Designing a minibinder against an Allobranchiibius HutD family protein

The target is a HutD family protein from Allobranchiibius, possibly a single domain of it: MTAAEGGAARILRFEDLQVSPWANGLGETRELAAYRTTDGALVWRLSIATIAAASDFSALSGVDRRLMNLGDGPLSLVVGDDPVTVPRHEVVSFRGEDAVRALHANGYDLNVMTGRGRATSSLGTVRIQGSAVLAGTAPALLAVVALDGSPVVTVGDGVAALLPLDCLLATPGRDIAVDGDSTVAVVRIAPT

The starting minibinder is: MSRREMVERIRELLREADELAGDDPERRRKVEDFRRKFARPDPDLGQIIINLAWLVAQLELQQR

The predicted pose of the binder on its target:
Amino acid sequence: MTAAEGGAARILRFEDLQVSPWANGLGETRELAAYRTTDGALVWRLSIATIAAASDFSALSGVDRRLMNLGDGPLSLVVGDDPVTVPRHEVVSFRGEDAVRALHANGYDLNVMTGRGRATSSLGTVRIQGSAVLAGTAPALLAVVALDGSPVVTVGDGVAALLPLDCLLATPGRDIAVDGDSTVAVVRIAPT
Amino acid sequence: MSRREMVERIRELLREADELAGDDPERRRKVEDFRRKFARPDPDLGQIIINLAWLVAQLELQQR
């Protein structure tokens, strides 16, 4: 609820995200949040995508990518010339210039893109037993995406329950408290 | 946070960003771009807060 949302965080609900089909028709993307320069260059982007069939990823010059597999089984990719298997909730990192092919349809994947020289990121999975505080350290922005369980997240006075694939995005320097047995994706994005 | 409170937060962030930008034309253009976004009909206040706070953090880092 926006009334409980402080100026320190934004709740992004998966069911409310706009769906953007890929140009090739072989997938779709839901953008959680993004920041671009005035002339349109990417600074960072957080999104959830689906792969509807074996397909090539679009090349994105000047971008670094991290992809977490959210599907039920392993995701098979070819990155450059290298076959890569990405187990559920694990991450592969590659450059936007790399030739990347998905070898089969997959469920969701979580994507963090940063403009090279403008921002860097980390992406990983944290298993929460009971509760935890994910420390915010300026200048990095911190985000949490619910994967398994029903975590309750707190930033300042704002409290929200996250359904699967909902995201809490905190402004730089803010801690996120996570309550409830769960697995979450943790994203940090820092300026360079 | 109410809409009024979000508006006040954006104004605070814009003030901070202006101070940090100083006379640098590129930094000032970035702040002005957020002013234009904020002035649109029905602006996305949540997105503006996040991205503007990130810009302020970047500008603070550059001053140090």

All structures and outcomes here are predictions, and none has been checked by experiment.

1. Q: What happens with Asp44Val + Gln47His + Leu55Met, in a binder loop and the third helix that follows? A: The modelled interface deteriorates sharply, so the start remains the running best. Asp44 originally forms a salt bridge with target Arg10, Gln47 hydrogen-bonds to the backbone of target Ala34, and Leu55 grazes target Tyr35. The variant cannot be placed reliably, so its contacts are unknown. Valine cannot form a salt bridge, but no edit can be blamed individually.

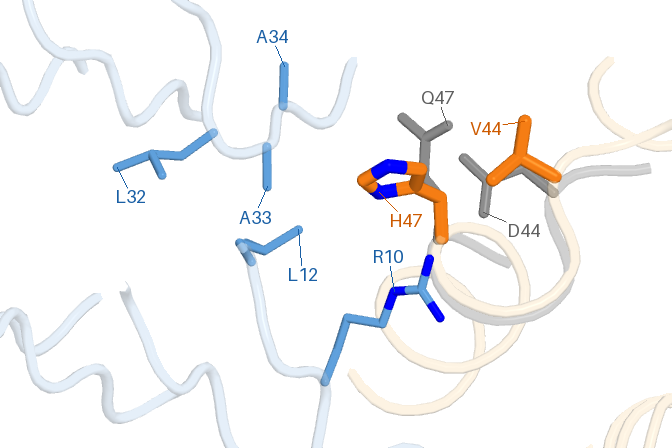
Gln47His and Asp44Val are shown near target Arg10, Ala33 and Ala34, with old side chains gray, new ones orange and target residues blue. The close-ups each come from a single predicted structure, whose polar contacts are dashed; only those that persist from model to model count as bonds in the text.

2. Q: How does Ile50Arg + Ala53Met + Leu61Asn, all in the third helix, fare? A: It underperforms badly in silico and is dropped. In the running best, Ile50 rests against target Arg10, Trp44, Leu169 and Thr171, Ala53 meets target Thr171, and Leu61 brushes target Pro139 and Pro191. No dependable binding arrangement emerges for the variant. An arginine in a largely nonpolar site beside target Arg10 is a plausible problem, though the other edits may matter as much.

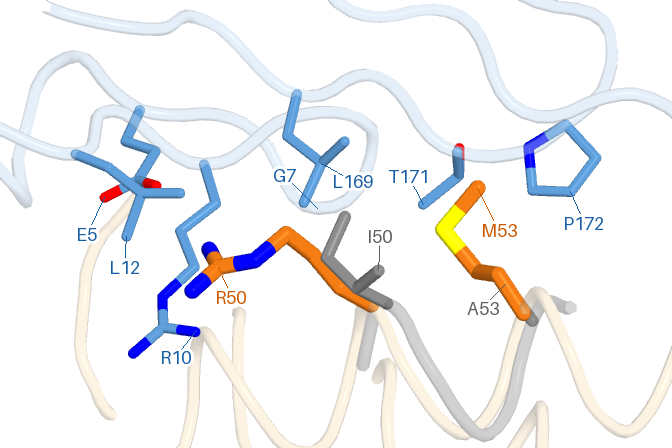
Ile50Arg and Ala53Met, laid onto the earlier design's pose, appear with target Arg10, Leu169, Thr171 and Pro172.

3. Q: What about Arg29Gly, in the second helix? A: The modelled interaction gets stronger, and this becomes the running best. Neither side chain keeps a lasting contact with the target, so the effect seems indirect. Binder Asp33 now touches target Thr37 and hydrogen-bonds to the backbone of Thr38, binder Lys37 bonds to the backbone of target Arg36, and Ile50 leaves target Trp44. Glycine may let the helix settle differently against the target.

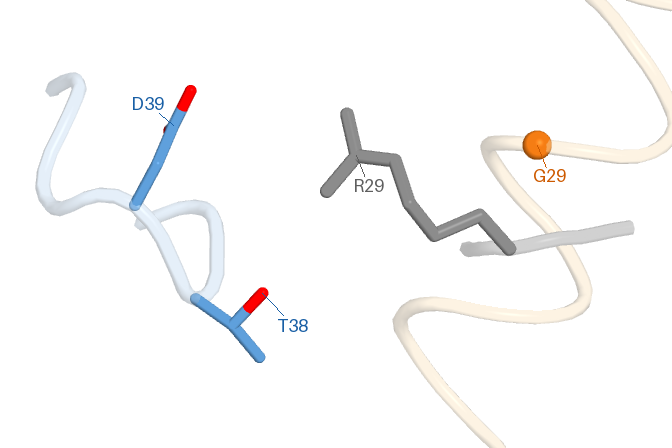
Arg29Gly is shown with target Thr38 and Asp39.

4. Q: With Gly29 in place, what does Ala57Leu do in the third helix? A: The result is far inferior by the score and is discarded. Ala57 sits against target Pro139 and Pro172, whereas the leucine variant finds no trustworthy placement. The likely reading is that these rigid rings leave room for a methyl group and little more.

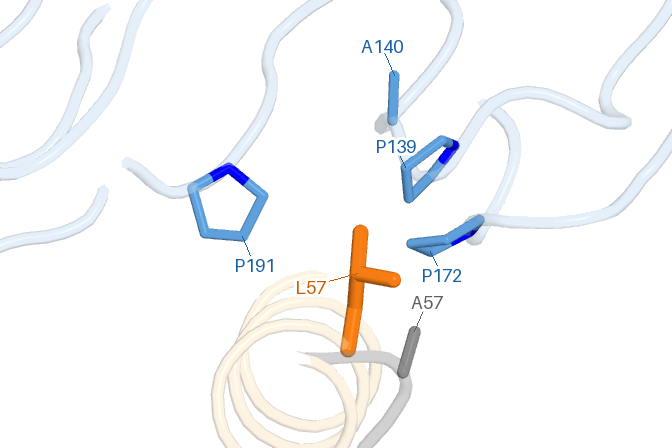
Ala57Leu appears among target Pro139, Pro172 and Pro191.

5. Q: And Gln58Met, one position along? A: The modelled interaction gets much weaker, so Gln58 stays. Both side chains lie against target Pro191. Farther away, binder Asp33 and Lys37 lose touch with target Thr37, and Asp33 loses its backbone bond to Thr38. A polar amide may suit this spot near the target's C-terminus, but the local contacts do not explain so large a drop.

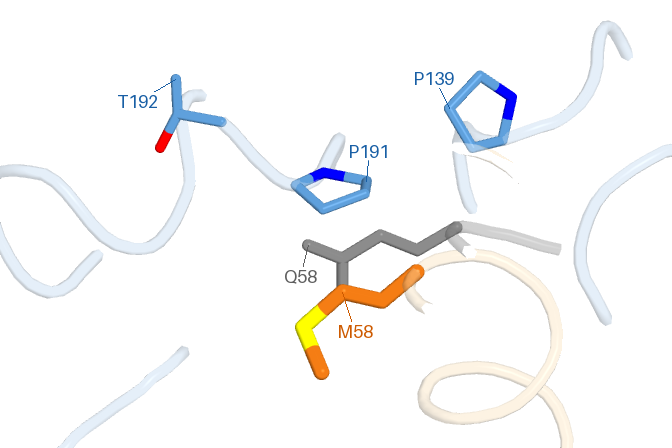
Gln58Met is drawn beside target Pro139, Pro191 and Thr192.

6. Q: How does Arg40Lys, in the loop between the second and third helices, compare? A: It is much inferior by the score and is not kept. Arg40 only skims target Thr38, and lysine makes no persistent contact. The same Asp33 and Lys37 contacts disappear as in step 5. Since the charge is preserved, arginine's shape or hydrogen bonding may help organize the loop.

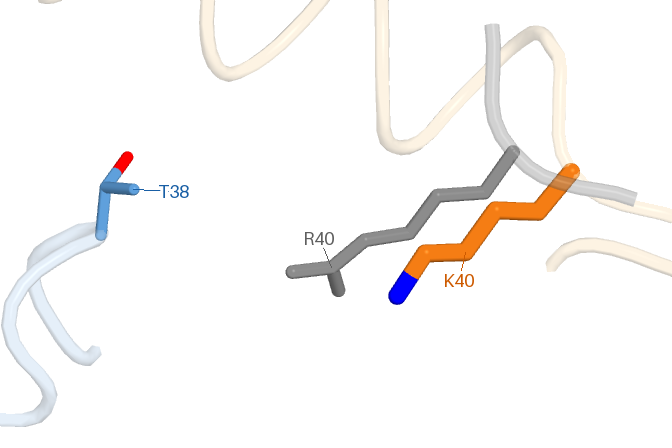
Arg40Lys is shown with target Thr38.

7. Q: What follows from Asp33Ala, in the second helix? A: The modelled interface deteriorates, and Asp33 is retained. Aspartate nestles against target Thr37 and Thr38, hydrogen-bonding to both the side chain and backbone of Thr38, while alanine hardly reaches that residue. Binder Lys37 also loses its hold on target Arg36 through Thr38, and binder Arg9 approaches the like charge of target Arg174. The carboxylate appears to secure this polar edge.

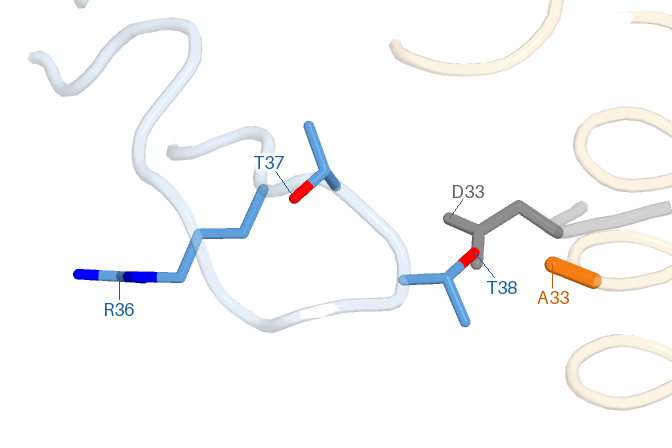
Asp33Ala is drawn against target Arg36, Thr37 and Thr38.

8. Q: What does Arg40Ile do in the binder's loop? A: It underperforms in silico, though less severely than lysine, and is set aside. The faint contact with target Thr38 vanishes, as do the backbone bonds from binder Asp33 and Lys37, and binder Arg9 again nears target Arg174. Both replacements point to something particular to arginine, but the contacts do not show why isoleucine costs less.

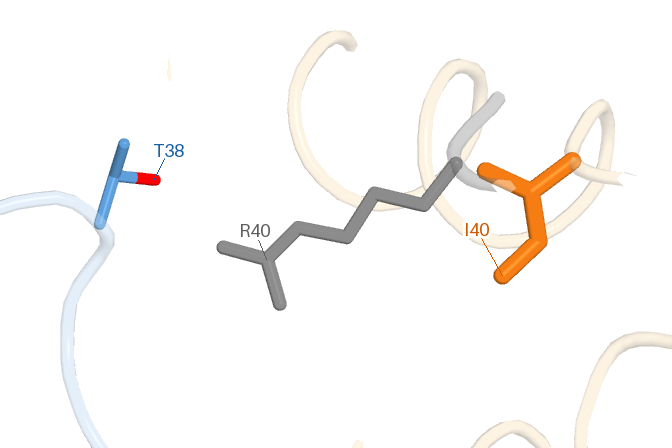
Arg40Ile appears with target Thr38.

9. Q: How does Gln58Arg fare in the third helix? A: The modelled interaction weakens greatly, leaving the running best unchanged. Arginine keeps the contact with target Pro191 and adds a hydrogen bond to the backbone of Thr192, while Asp33 and Lys37 suffer the same losses as with Met58. Perhaps both longer side chains shift the binder. An added hydrogen bond does not guarantee a better overall prediction.

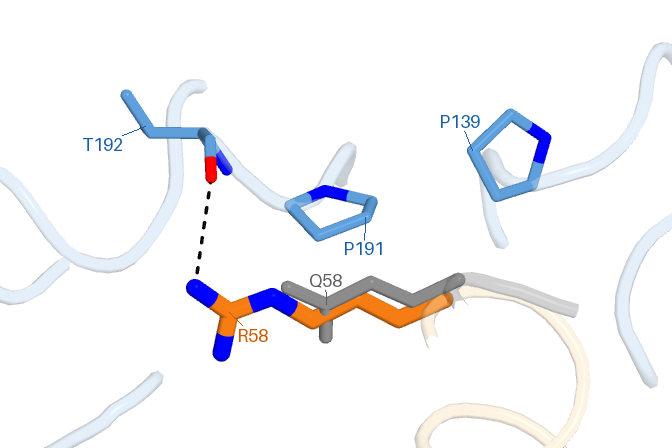
Gln58Arg is shown beside target Pro139, Pro191 and Thr192.

10. Q: What happens with Asp33Tyr, in the second helix? A: The modelled interface deteriorates steeply, and the edit is rejected. Tyrosine leans on target Thr38 but makes none of aspartate's hydrogen bonds. As with alanine, binder Lys37 disengages and Arg9 nears target Arg174. Together, the variants suggest that this site wants a compact hydrogen-bond acceptor, and that bulk is no substitute.

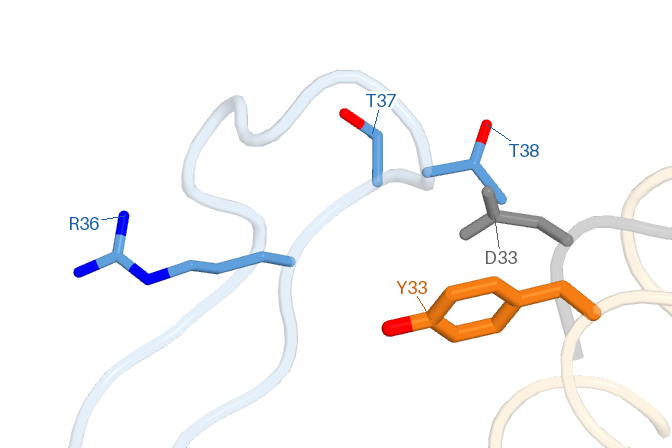
Asp33Tyr is drawn with target Arg36, Thr37 and Thr38.

11. Q: What about Trp54Gln, in the middle of the third helix? A: It underperforms by a wide margin in silico, so Trp54 stays. Tryptophan fills a hydrophobic pocket that includes target Tyr35, Val43, Trp44, Ala119, Leu141 and Ile189 through Pro191, and hydrogen-bonds to the backbones of Pro139 and Ile189. Glutamine preserves those bonds but packs only against Leu141, Pro172 and Pro191. Filling the pocket with nonpolar surface seems to matter more than the bonds.

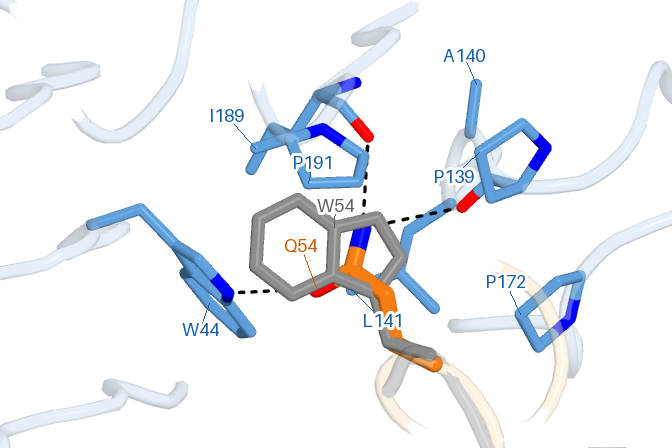
Trp54Gln appears among target Trp44, Pro139, Leu141, Ile189 and Pro191.

12. Q: How does Arg9Lys, in the first helix, compare? A: It is inferior by the score and is left behind. In the running best, Arg9 has no stable target contact, and lysine just grazes target Gly7. Binder Ile50 regains target Trp44, while the backbone bonds from Asp33 and Lys37 go. Little at position 9 itself accounts for the decline.

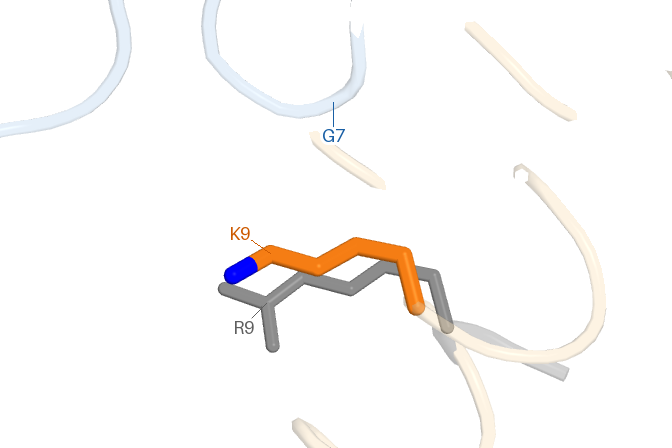
Arg9Lys is shown with target Gly7.

13. Q: And Arg9Gln, at the same position? A: The modelled interaction gets weaker, so Arg9 remains. Glutamine gains packing and a backbone hydrogen bond at target Gly7, but binder Asp33 and Lys37 part from target Thr37. Gly7 lies in the target's probably flexible N-terminal loop, where new contacts may be worth little. Both substitutions hint that arginine serves the binder's own structure.

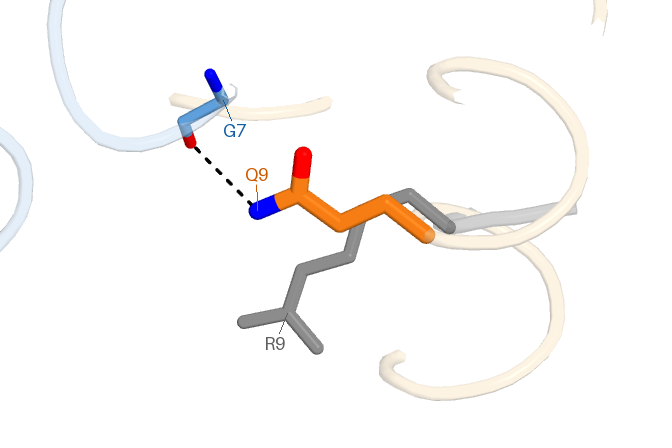
Arg9Gln is drawn beside target Gly7.

14. Q: What does Gln47Pro do near the start of the third helix? A: The modelled interface deteriorates, and Gln47 is kept. Glutamine hydrogen-bonds to target Arg10 and the backbone of Ala34, and touches Ala33. Proline merely rests on Arg10. Binder Ile49 and Ile50 gain packing on target Gly7 and Trp44 respectively, which apparently does not offset the hydrogen bonds lost here and at Asp33 and Lys37.

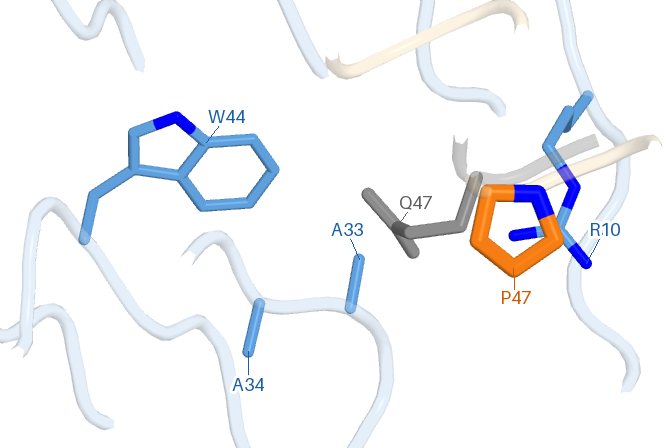
Gln47Pro appears with target Arg10, Ala33, Ala34 and Trp44.

15. Q: How does Ile49Val, in the same helix, turn out? A: It underperforms heavily in silico and is dropped. Isoleucine lightly touches target Gly6 and Gly7, and valine only Gly7. Binder Gln47 also loses its bond to target Arg10, and Asp33 and Lys37 shed some packing. The small local change does not explain the size of the fall, although poorer packing within the binder might.

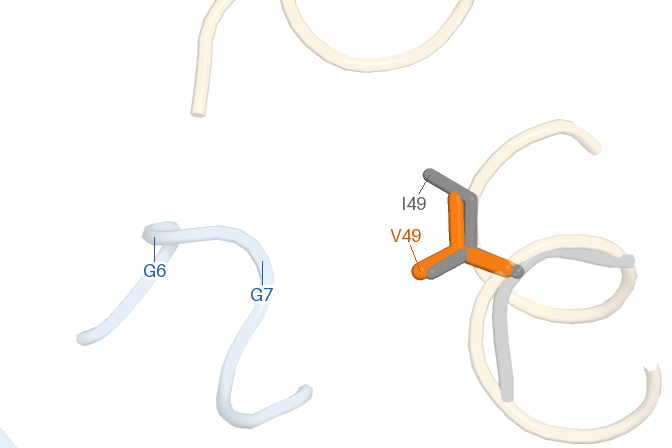
Ile49Val is shown next to target Gly6 and Gly7.

16. Q: What about Trp54Phe, in the middle of that helix? A: It outperforms the running best in silico and replaces it. Phenylalanine gives up tryptophan's backbone hydrogen bonds and its contacts with target Ala119 and Pro172, but keeps Tyr35, Val43, Trp44, Leu141, Ile189, Ala190 and Pro191. Binder Ile50 now reaches target Trp44, and Leu61 reaches Thr192. The smaller ring may seat the helix better while still filling the pocket as glutamine cannot. The backbone bonds from Asp33 and Lys37 vanish here too, so their loss alone is unlikely to explain the earlier declines.

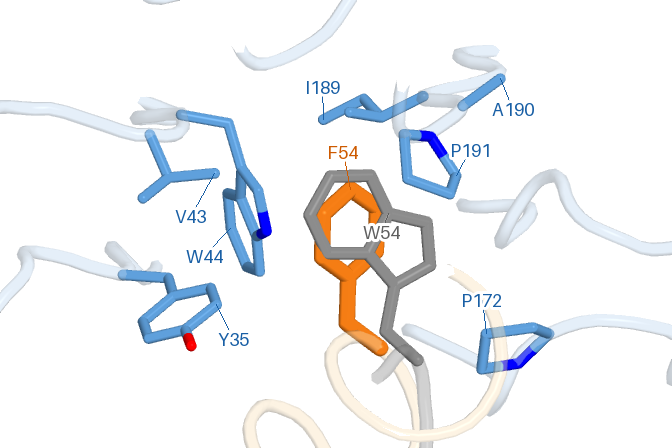
Trp54Phe sits among target Tyr35, Val43, Trp44, Ile189 and Pro191.

17. Q: With Gly29 and Phe54 carried forward, what does Asp44Gln do in the binder's loop? A: The result is inferior by the score, so Asp44 stays. Its salt bridge with target Arg10 is lost, and glutamine finds no regular partner. Binder Gln47 picks up a hydrogen bond to Arg10, but a neutral bond seems a poor replacement for a complementary charge.

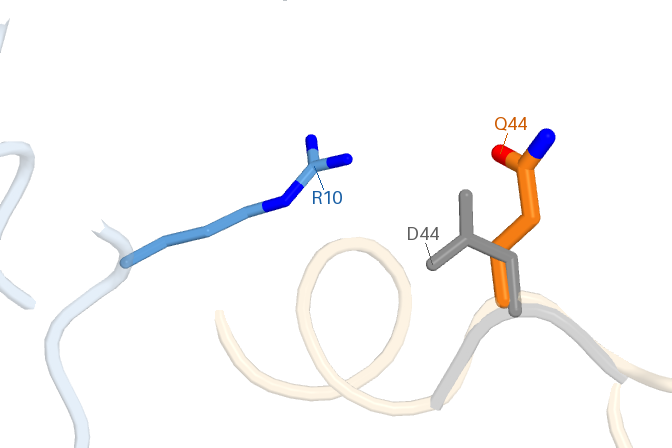
Asp44Gln is drawn with target Arg10.

18. Q: How does Lys37Met + Gly46Glu + Ile50Met, across the second and third helices, fare? A: The modelled interface improves, and all three edits are kept. Gly46 scarcely meets target Arg10, whereas Glu46 packs against it and takes over the salt bridge from Asp44. Met50 retains isoleucine's partners and adds target Ala170, perhaps because its flexible chain follows the surface better. Position 37 trades a slight touch on target Arg36 for one on Thr38, and binder Gln58 gains a bond to the backbone of target Thr192. The gain cannot be assigned to any single edit.

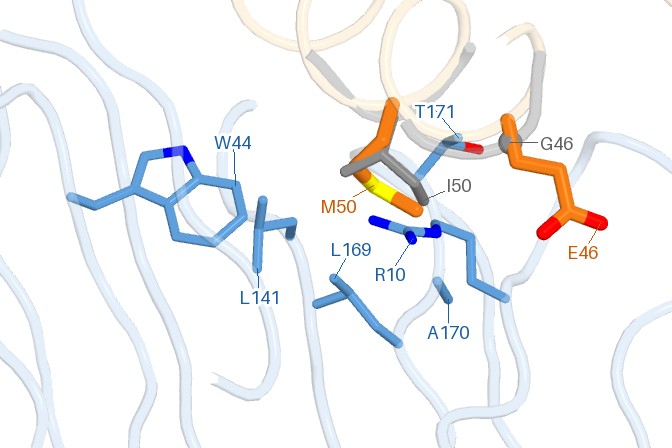
Ile50Met and Gly46Glu appear with target Arg10, Trp44, Leu169, Ala170 and Thr171.

The overall best carries Arg29Gly + Lys37Met + Gly46Glu + Ile50Met + Trp54Phe, has a confidently predicted interface and far outperforms the start in silico: MSRREMVERIRELLREADELAGDDPERRGKVEDFRRMFARPDPDLEQIIMNLAFLVAQLELQQR

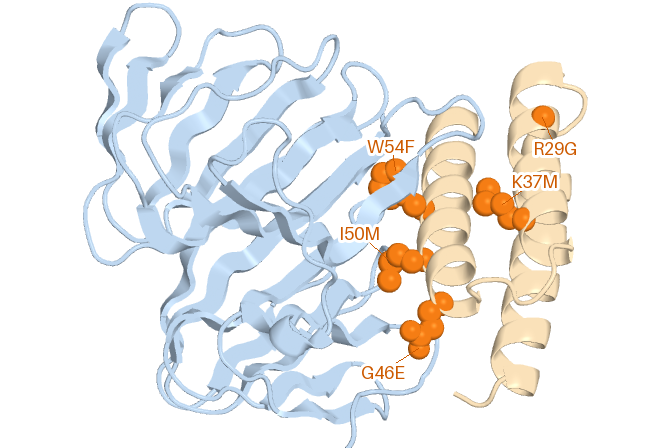
The whole final complex shows the target in pale blue and the binder in pale orange, with side chains that differ from the start as orange spheres.

The predictions favor a binder whose third helix carries most of the interface. They prefer an aromatic ring at position 54, phenylalanine over tryptophan, in the pocket around target Tyr35, Val43, Trp44 and Leu141. They favor a nonpolar side chain at 50, a small alanine at 57 against the target's prolines, and glutamine at 47 and 58. Target Arg10 appears to want an acidic partner, supplied from binder position 44 or 46, and target Thr38 suits Asp33. Binder Phe34 and Asn51 also meet target Tyr35, but remain untested.

The predictions disfavor glutamine at 54, bulk at 57, longer side chains at 58, and removing the acid at 33 or leaving target Arg10 without one. They also favor Gly29 and keeping binder Arg9, Arg40 and Ile49, where even conservative edits cost more than the sparse target contacts would suggest.